Client: My target is a Gfo/Idh/MocA-like oxidoreductase N-terminal domain-containing protein from a Sphingobacteriales bacterium, possibly just one domain of it, and my binder is a nanobody.

Target: MSKVTSAGVIECGINNETTISDRIGNTQGLALKKVLVKNRASIAAAQQLYPMAELVDNTAAIIQDDTIELVLVADPQKEDKDLISQVMQSGKHVRII

Starting nanobody: EVQLQASGGGLVQAGGSLRLSCAASGRTSSIFSMAWFRQAPGKEREFVTAIIVSIGVTSYTDSVKGRFTISRDNAKNTVYLEMNSLKPEDTAVYYCATSGRSIDLLGIPASDFDYWGQGTQVTVSS

Predicted starting complex, target first:
Amino acid sequence: MSKVTSAGVIECGINNETTISDRIGNTQGLALKKVLVKNRASIAAAQQLYPMAELVDNTAAIIQDDTIELVLVADPQKEDKDLISQVMQSGKHVRII
Amino acid sequence: EVQLQASGGGLVQAGGSLRLSCAASGRTSSIFSMAWFRQAPGKEREFVTAIIVSIGVTSYTDSVKGRFTISRDNAKNTVYLEMNSLKPEDTAVYYCATSGRSIDLLGIPASDFDYWGQGTQVTVSS
């Protein structure tokens, strides 16, 4: 019997070196429910990577969703430390990818 | 390949302090995170602390919060573990490890780490 972990994604950046295999390998076995895209210019690219996830526009939509057990934070920069701390404080599991 | 050299262990009285270091060499540009684990006799290796090298985010197991601090030097290839207010329960072989890919920041498993150093013994006497 297997259980699929429900996850939210906070996509902090997509660049020309980001590959689908880098993201897909880190999401194997997860039900990706919600995605927040920090850079709105990257929404189309993010939807290609996370086609089943609901696009959200704020961190509260992920943090306050009790069905989300794990938050993936993709390609964060130093400016994202406070965001990561906020998610850690929520008690959810946090994975940096 | 990454090679790791941990050092700085020793014998210290309870309440004392030690500073461990872990130097990385080889393909160090592939390092995503560096961590310390520890293993007491007869126990499984347990997570102590980790740092994401590019952004400086840290995570600590509950039993060491407020007493231990992970840091890295500006060269990015060496991490330190400052251990203060040491207790006999901290006695263990301490291992440093690196990962080239994602890690969980809460409940970090050893399986997320690809390269491991030799251990350094920390013994805390009462």

Where do they meet?

Consultant: At a target strand, H93 to I97, and a neighboring helix carrying K81, I84 and M88. The nanobody's CDR3 follows the strand: I103 and L105 pair with its backbone, D104 forms a salt bridge with R95, and S102 touches I97 and hydrogen-bonds to the target's N26. In CDR2, V57 rests on the helix and I55 against P76, Q77 and K78. F32 of CDR1 covers the target's I96.

Numbering is sequential along each chain, with no antibody scheme. All structures and binding effects here are computed predictions, not measurements.

Client: Each mutant is a change to the best nanobody so far. Following V57E, how does binding compare with the start?

Consultant: It is predicted to be worse. Valine lies against the target's K81 and I84, whereas the glutamate mutant has no reliable placement. Despite the nearby lysine, this spot probably favors a nonpolar side chain.

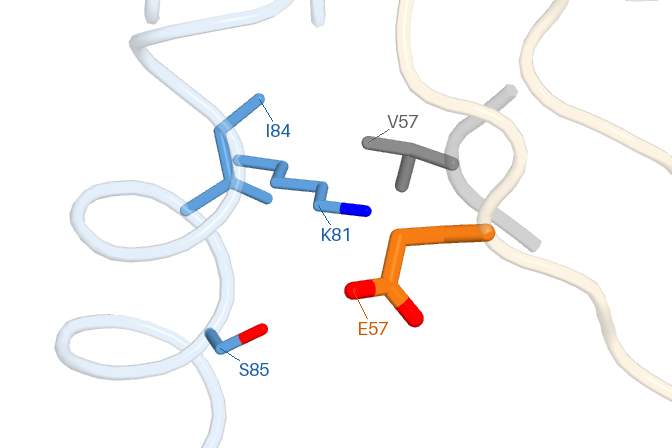
V57E near the target's K81, I84 and S85, with the old side chain gray, the new one orange and target residues blue. Here and below, any dashes link polar atoms that lie close in one sampled model; a bond that most other predictions lack is treated as absent in the text.

Client: Does D104R disrupt association?

Consultant: Yes, in the prediction, and no dependable complex emerges. Aspartate pairs with the target's R95, so an arginine plausibly turns attraction into repulsion.

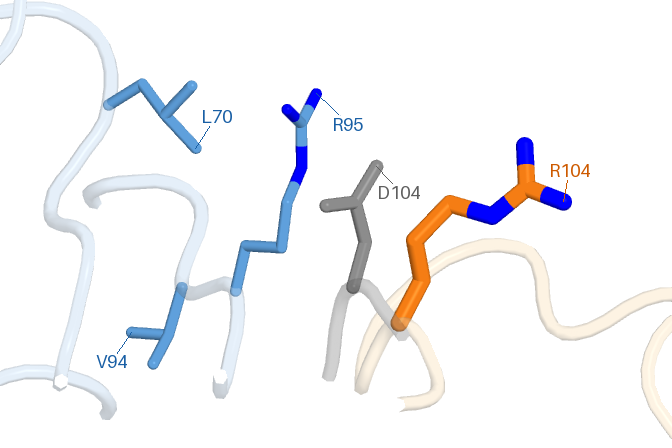
D104R with the target's L70, V94 and R95.

Client: Up, down or flat: binding after V57F/L106K?

Consultant: Up, as modelled, so this becomes the best design so far. Phenylalanine keeps the target's K81 and I84 and also reaches M88. Where leucine only grazes the target, K106 lies along G91 and H93 and hydrogen-bonds to the G91 backbone. The binder's I52 picks up I96, while D104 loses its salt bridge. Either mutation, or both, could explain the gain.

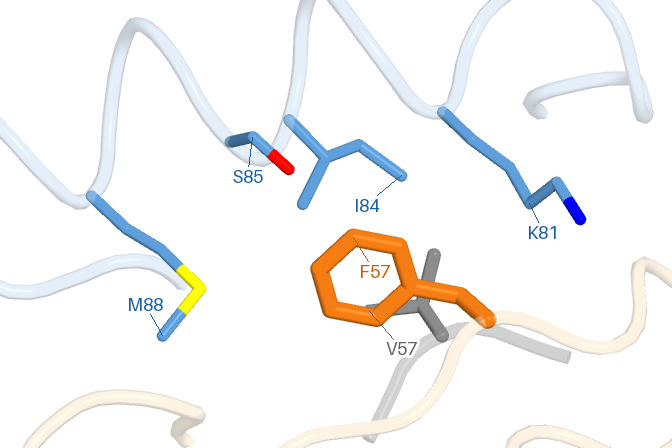
V57F with the target's K81, I84, S85 and M88.

Client: I'm deciding what to keep. Should F57E bind worse than that design?

Consultant: Yes, far worse by prediction, with no credible docking. Glutamate again seems a poor substitute for a hydrophobic cover over the target's I84 and M88.

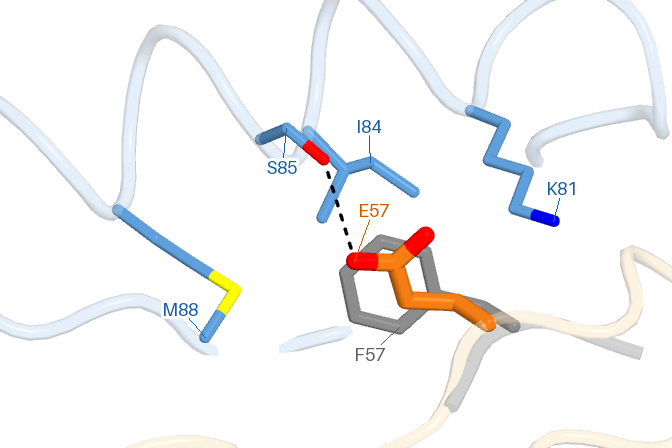
F57E beside the target's K81, I84, S85 and M88.

Client: If I drop S102L, do I miss a better binder?

Consultant: No, predicted binding declines. Leucine keeps serine's contacts with the target's R95 and I97 and adds N26. Extra contact need not help; a small polar residue may suit this position better.

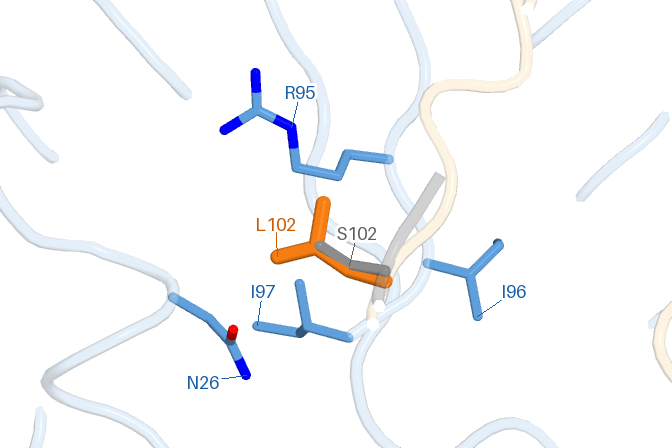
S102L among the target's N26, R95, I96 and I97.

Client: How does D104Q compare?

Consultant: It is expected to bind less well. Both side chains only skim the target strand, but the binder's K106 loses its packing against G91 and H93. The aspartate may help position the loop.

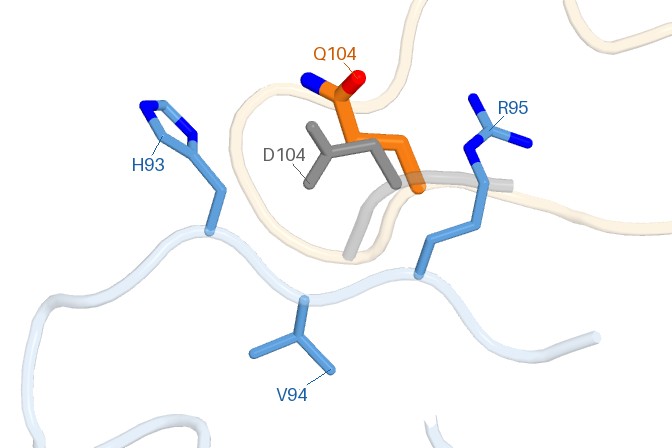
D104Q with the target's H93, V94 and R95.

Client: Does G107D disrupt association?

Consultant: No, it is predicted to promote it, and it is carried forward. Glycine has no lasting contact, and aspartate merely brushes the target's H93. The binder's S102 leaves I97 and hydrogen-bonds to the I96 backbone, while I103 gives up its own bond there. Replacing a flexible glycine may reshape CDR3, since the direct contact explains little.

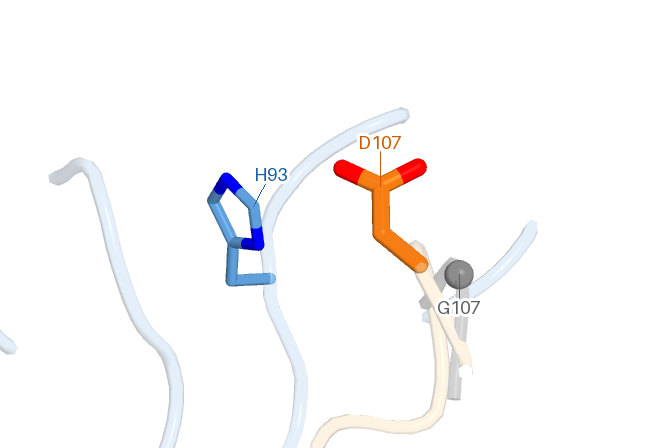
G107D near the target's H93.

Client: Up, down or flat after L105V/K106T?

Consultant: Down, computationally. Valine retains leucine's contacts with the target's M88, V94 and I96, and the backbone pairing with V94. Threonine trades lysine's G91 bond for hydrogen bonds to H93 and the V94 backbone, and touches M88. The contacts don't account for the decline, and neither mutation can be singled out.

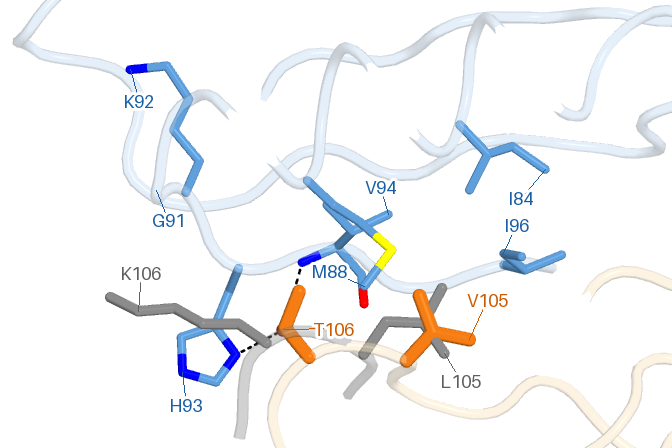
L105V/K106T with the target's I84, M88, G91, K92, H93, V94 and I96.

Client: Should I expect L105I to bind worse than the best design so far?

Consultant: Yes, the predicted loss is large. Isoleucine meets the same target residues as leucine, yet the binder's D104 loses the hydrogen bond it now makes to H93, and S102 shifts from I96 to N26 and I97. Like valine, isoleucine branches next to the backbone, which may seat the loop differently.

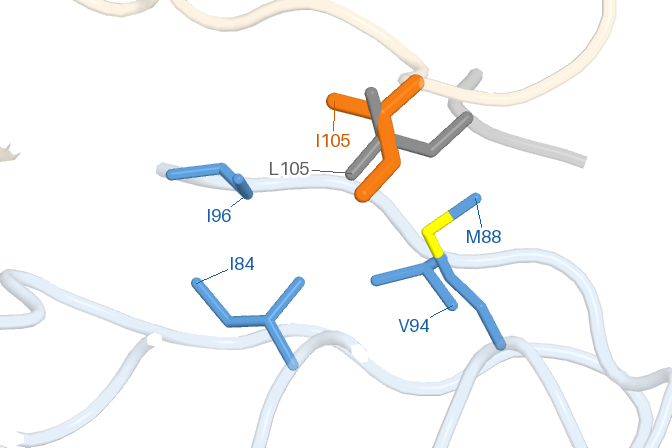
L105I among the target's I84, M88, V94 and I96.

Client: Would skipping S59D cost me a better binder?

Consultant: No, modelled binding falls. Serine makes no steady contact, while aspartate brings a charge to the edge of the target's nonpolar M88, probably an unwelcome one. The binder's D104 also swaps H93 for its old salt bridge with R95.

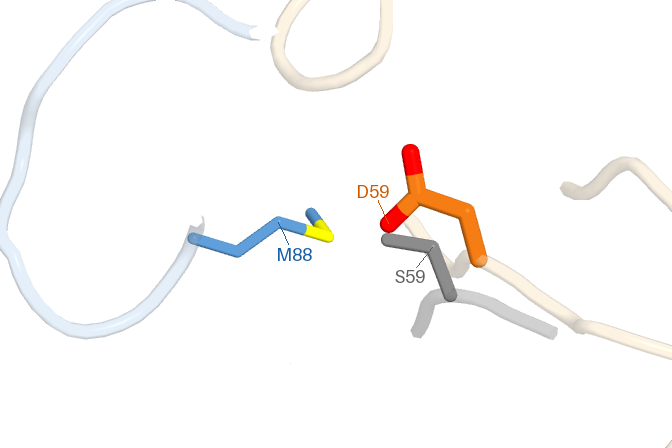
S59D near the target's M88.

Client: How does I52L/F57R compare?

Consultant: It is predicted to bind far worse, and its position on the target is unresolved. The mutations alter both the residue touching the target's I96 and the ring spanning K81, I84, S85 and M88. Arginine beside K81 is a plausible culprit, but I52L may contribute.

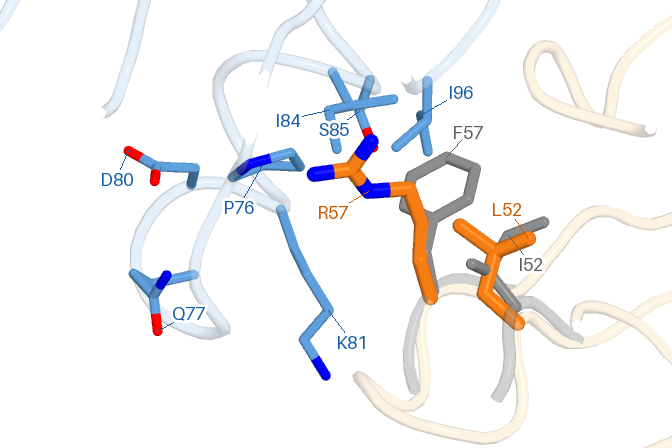
I52L/F57R laid onto the earlier design's pose, with the target's P76, Q77, D80, K81, I84, S85 and I96.

Client: Does D104G disrupt association?

Consultant: Yes, severely in the model. Glycine has no side chain to hold the target's H93. The binder's K106 also loses its G91 bond and I52 leaves I96, so added flexibility may unsettle the interface. A new salt bridge from the binder's D112 to R95 doesn't compensate.

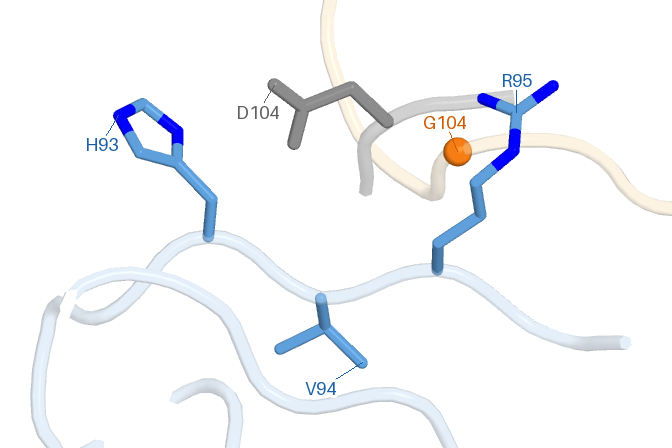
D104G beside the target's H93, V94 and R95.

Client: Up, down or flat after I103L?

Consultant: Down, by prediction. Isoleucine only skirts the target's V94 and R95, whereas the leucine mutant restores backbone pairing with I96. However, the binder's S102 loses its bond to I96 and D104 lets go of H93, apparently a poor exchange.

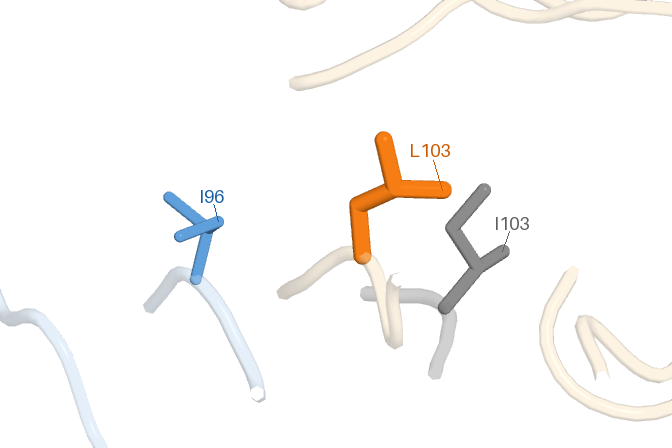
I103L with the target's I96.

Client: Should F57Y/S102A bind worse than the design I'm keeping?

Consultant: Yes, predicted binding is weaker. Tyrosine stays against the target's K81 and I84 but loses S85 and M88. Alanine touches R95 and I97 but lacks serine's hydroxyl, and the bond from this position to the I96 backbone disappears. Either change could be responsible.

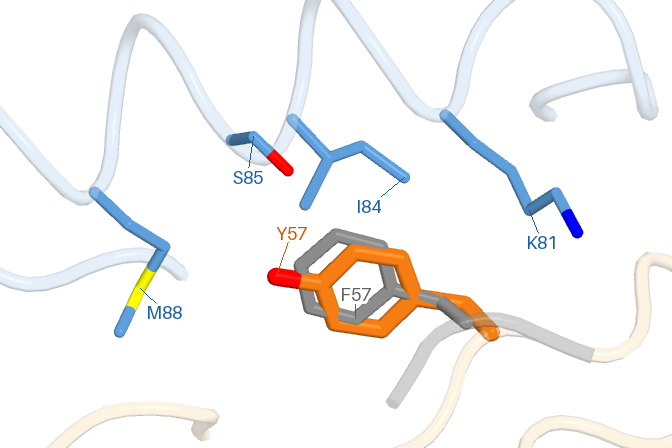
F57Y with the target's K81, I84, S85 and M88.

Client: If I leave out I103R, am I missing a better binder?

Consultant: No, computed binding drops sharply. As with leucine, the backbone pairs with the target's I96 while the binder's S102 and D104 lose their hydrogen bonds to I96 and H93. Arginine also lies against the target's R95, and like charges may deepen the loss.

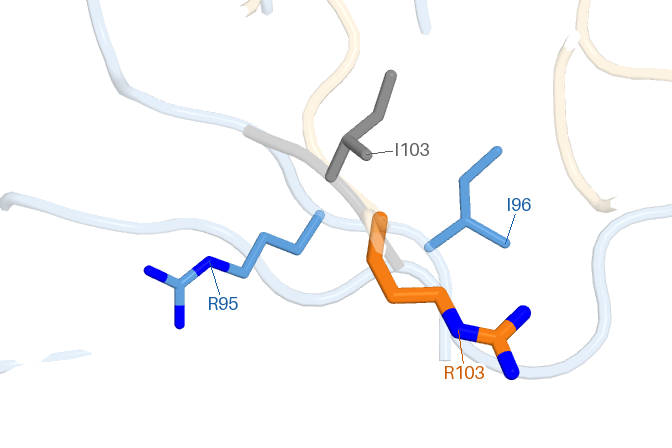
I103R beside the target's R95 and I96.

Client: How does S102L compare now that G107D is present?

Consultant: It is predicted to bind far worse, with no trustworthy pose. Serine here hydrogen-bonds to the target's I96 backbone, and a bulky, nonpolar leucine probably cannot fit that close approach.

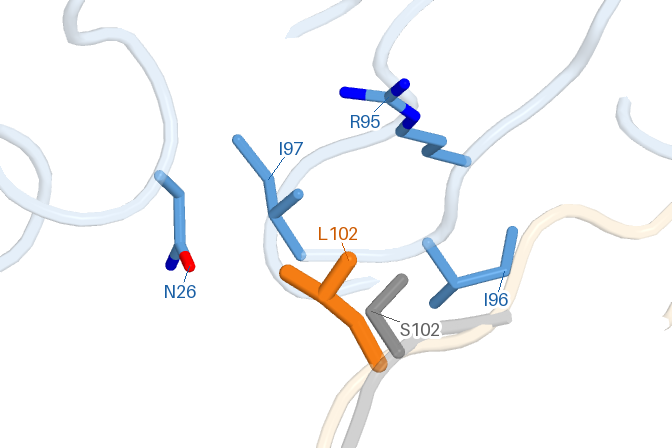
S102L with the target's N26, R95, I96 and I97.

Client: Does F57Y/S59G disrupt association?

Consultant: Yes, greatly, according to the prediction. Tyrosine again loses the target's S85 and M88, and the binder's D104 leaves H93. Neither serine nor glycine at 59 holds the target, though glycine may loosen CDR2. The repeated pattern casts suspicion on tyrosine's hydroxyl without isolating it.

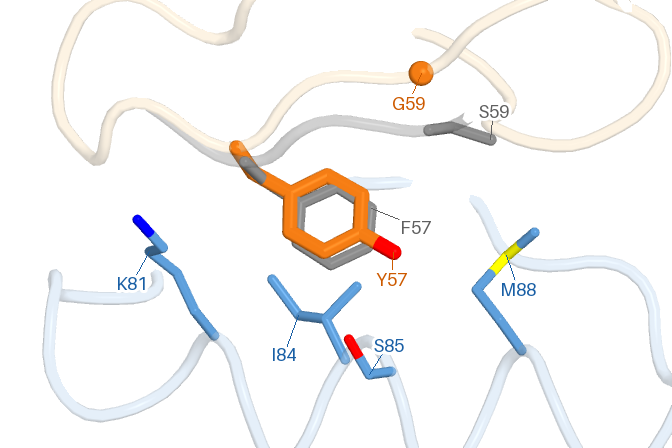
F57Y/S59G with the target's K81, I84, S85 and M88.

Client: Up, down or flat after D104L?

Consultant: Far down, as modelled. Leucine leans on the target's R95 instead of hydrogen-bonding to H93, and the binder's K106 detaches from G91. With arginine, glutamine and glycine also predicted to weaken binding, this position seems to need a short acidic side chain.

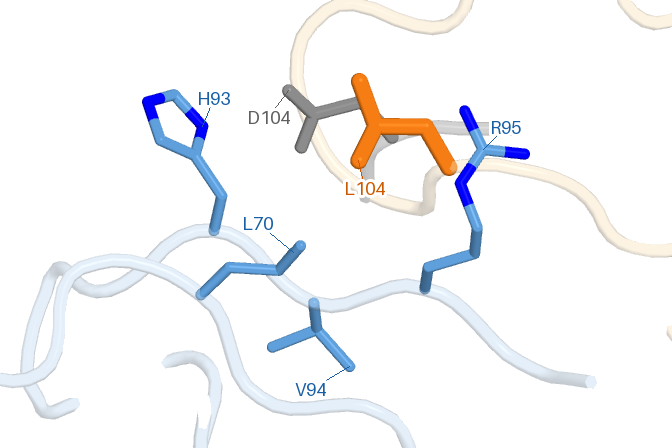
D104L with the target's L70, H93, V94 and R95.

Client: Should F32N bind worse than the best design so far?

Consultant: No, it is predicted to bind better, and it is kept. Phenylalanine touches the target's I96, while asparagine has no persistent contact. Elsewhere, the backbones of the binder's I55 and G56 gain hydrogen bonds to K81, and S102 moves its hydrogen bond from I96 to R95. Removing the ring may let the other loops settle closer.

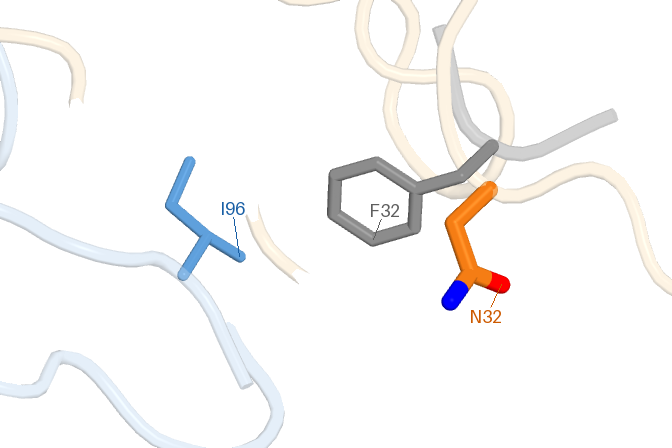
F32N near the target's I96.

Client: Which design comes out best overall?

Consultant: F32N/V57F/L106K/G107D. It is predicted to bind far better than the start, with a confidently modelled interface.

Final nanobody: EVQLQASGGGLVQAGGSLRLSCAASGRTSSINSMAWFRQAPGKEREFVTAIIVSIGFTSYTDSVKGRFTISRDNAKNTVYLEMNSLKPEDTAVYYCATSGRSIDLKDIPASDFDYWGQGTQVTVSS

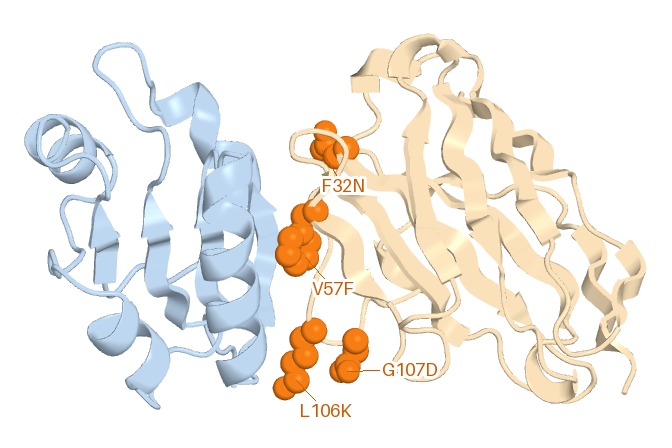
The whole final complex, target pale blue and binder pale orange, with side chains that differ from the start as orange spheres.

Client: So what does this target want from a binder?

Consultant: The predictions favor a nonpolar center with polar contacts around it. Binder F57 covers the helix at K81, I84 and M88. L105 fits against M88, V94 and I96 while pairing with the V94 backbone, and I52 also touches I96. Alongside them, I55 rests on P76 to K78, and the CDR2 backbone bonds to K81.

Along the strand, they favor a small polar serine at binder position 102 and aspartate at 104, which hydrogen-bond to the target's R95 and H93 respectively. The binder's D112 supplies a salt bridge to R95, and K106 reaches the G91 backbone, although lysine's benefit is not separated from that of F57. Isoleucine at 103, aspartate at 107 and asparagine at 32 are preferred with little direct contact, probably through loop positioning.

They argue against charge at 57, aspartate at 59, leucine at 102, and replacing I103 or D104. Tyrosine at 57 is suspect, and at 105 even isoleucine, with the same target partners as leucine, is predicted to bind far worse.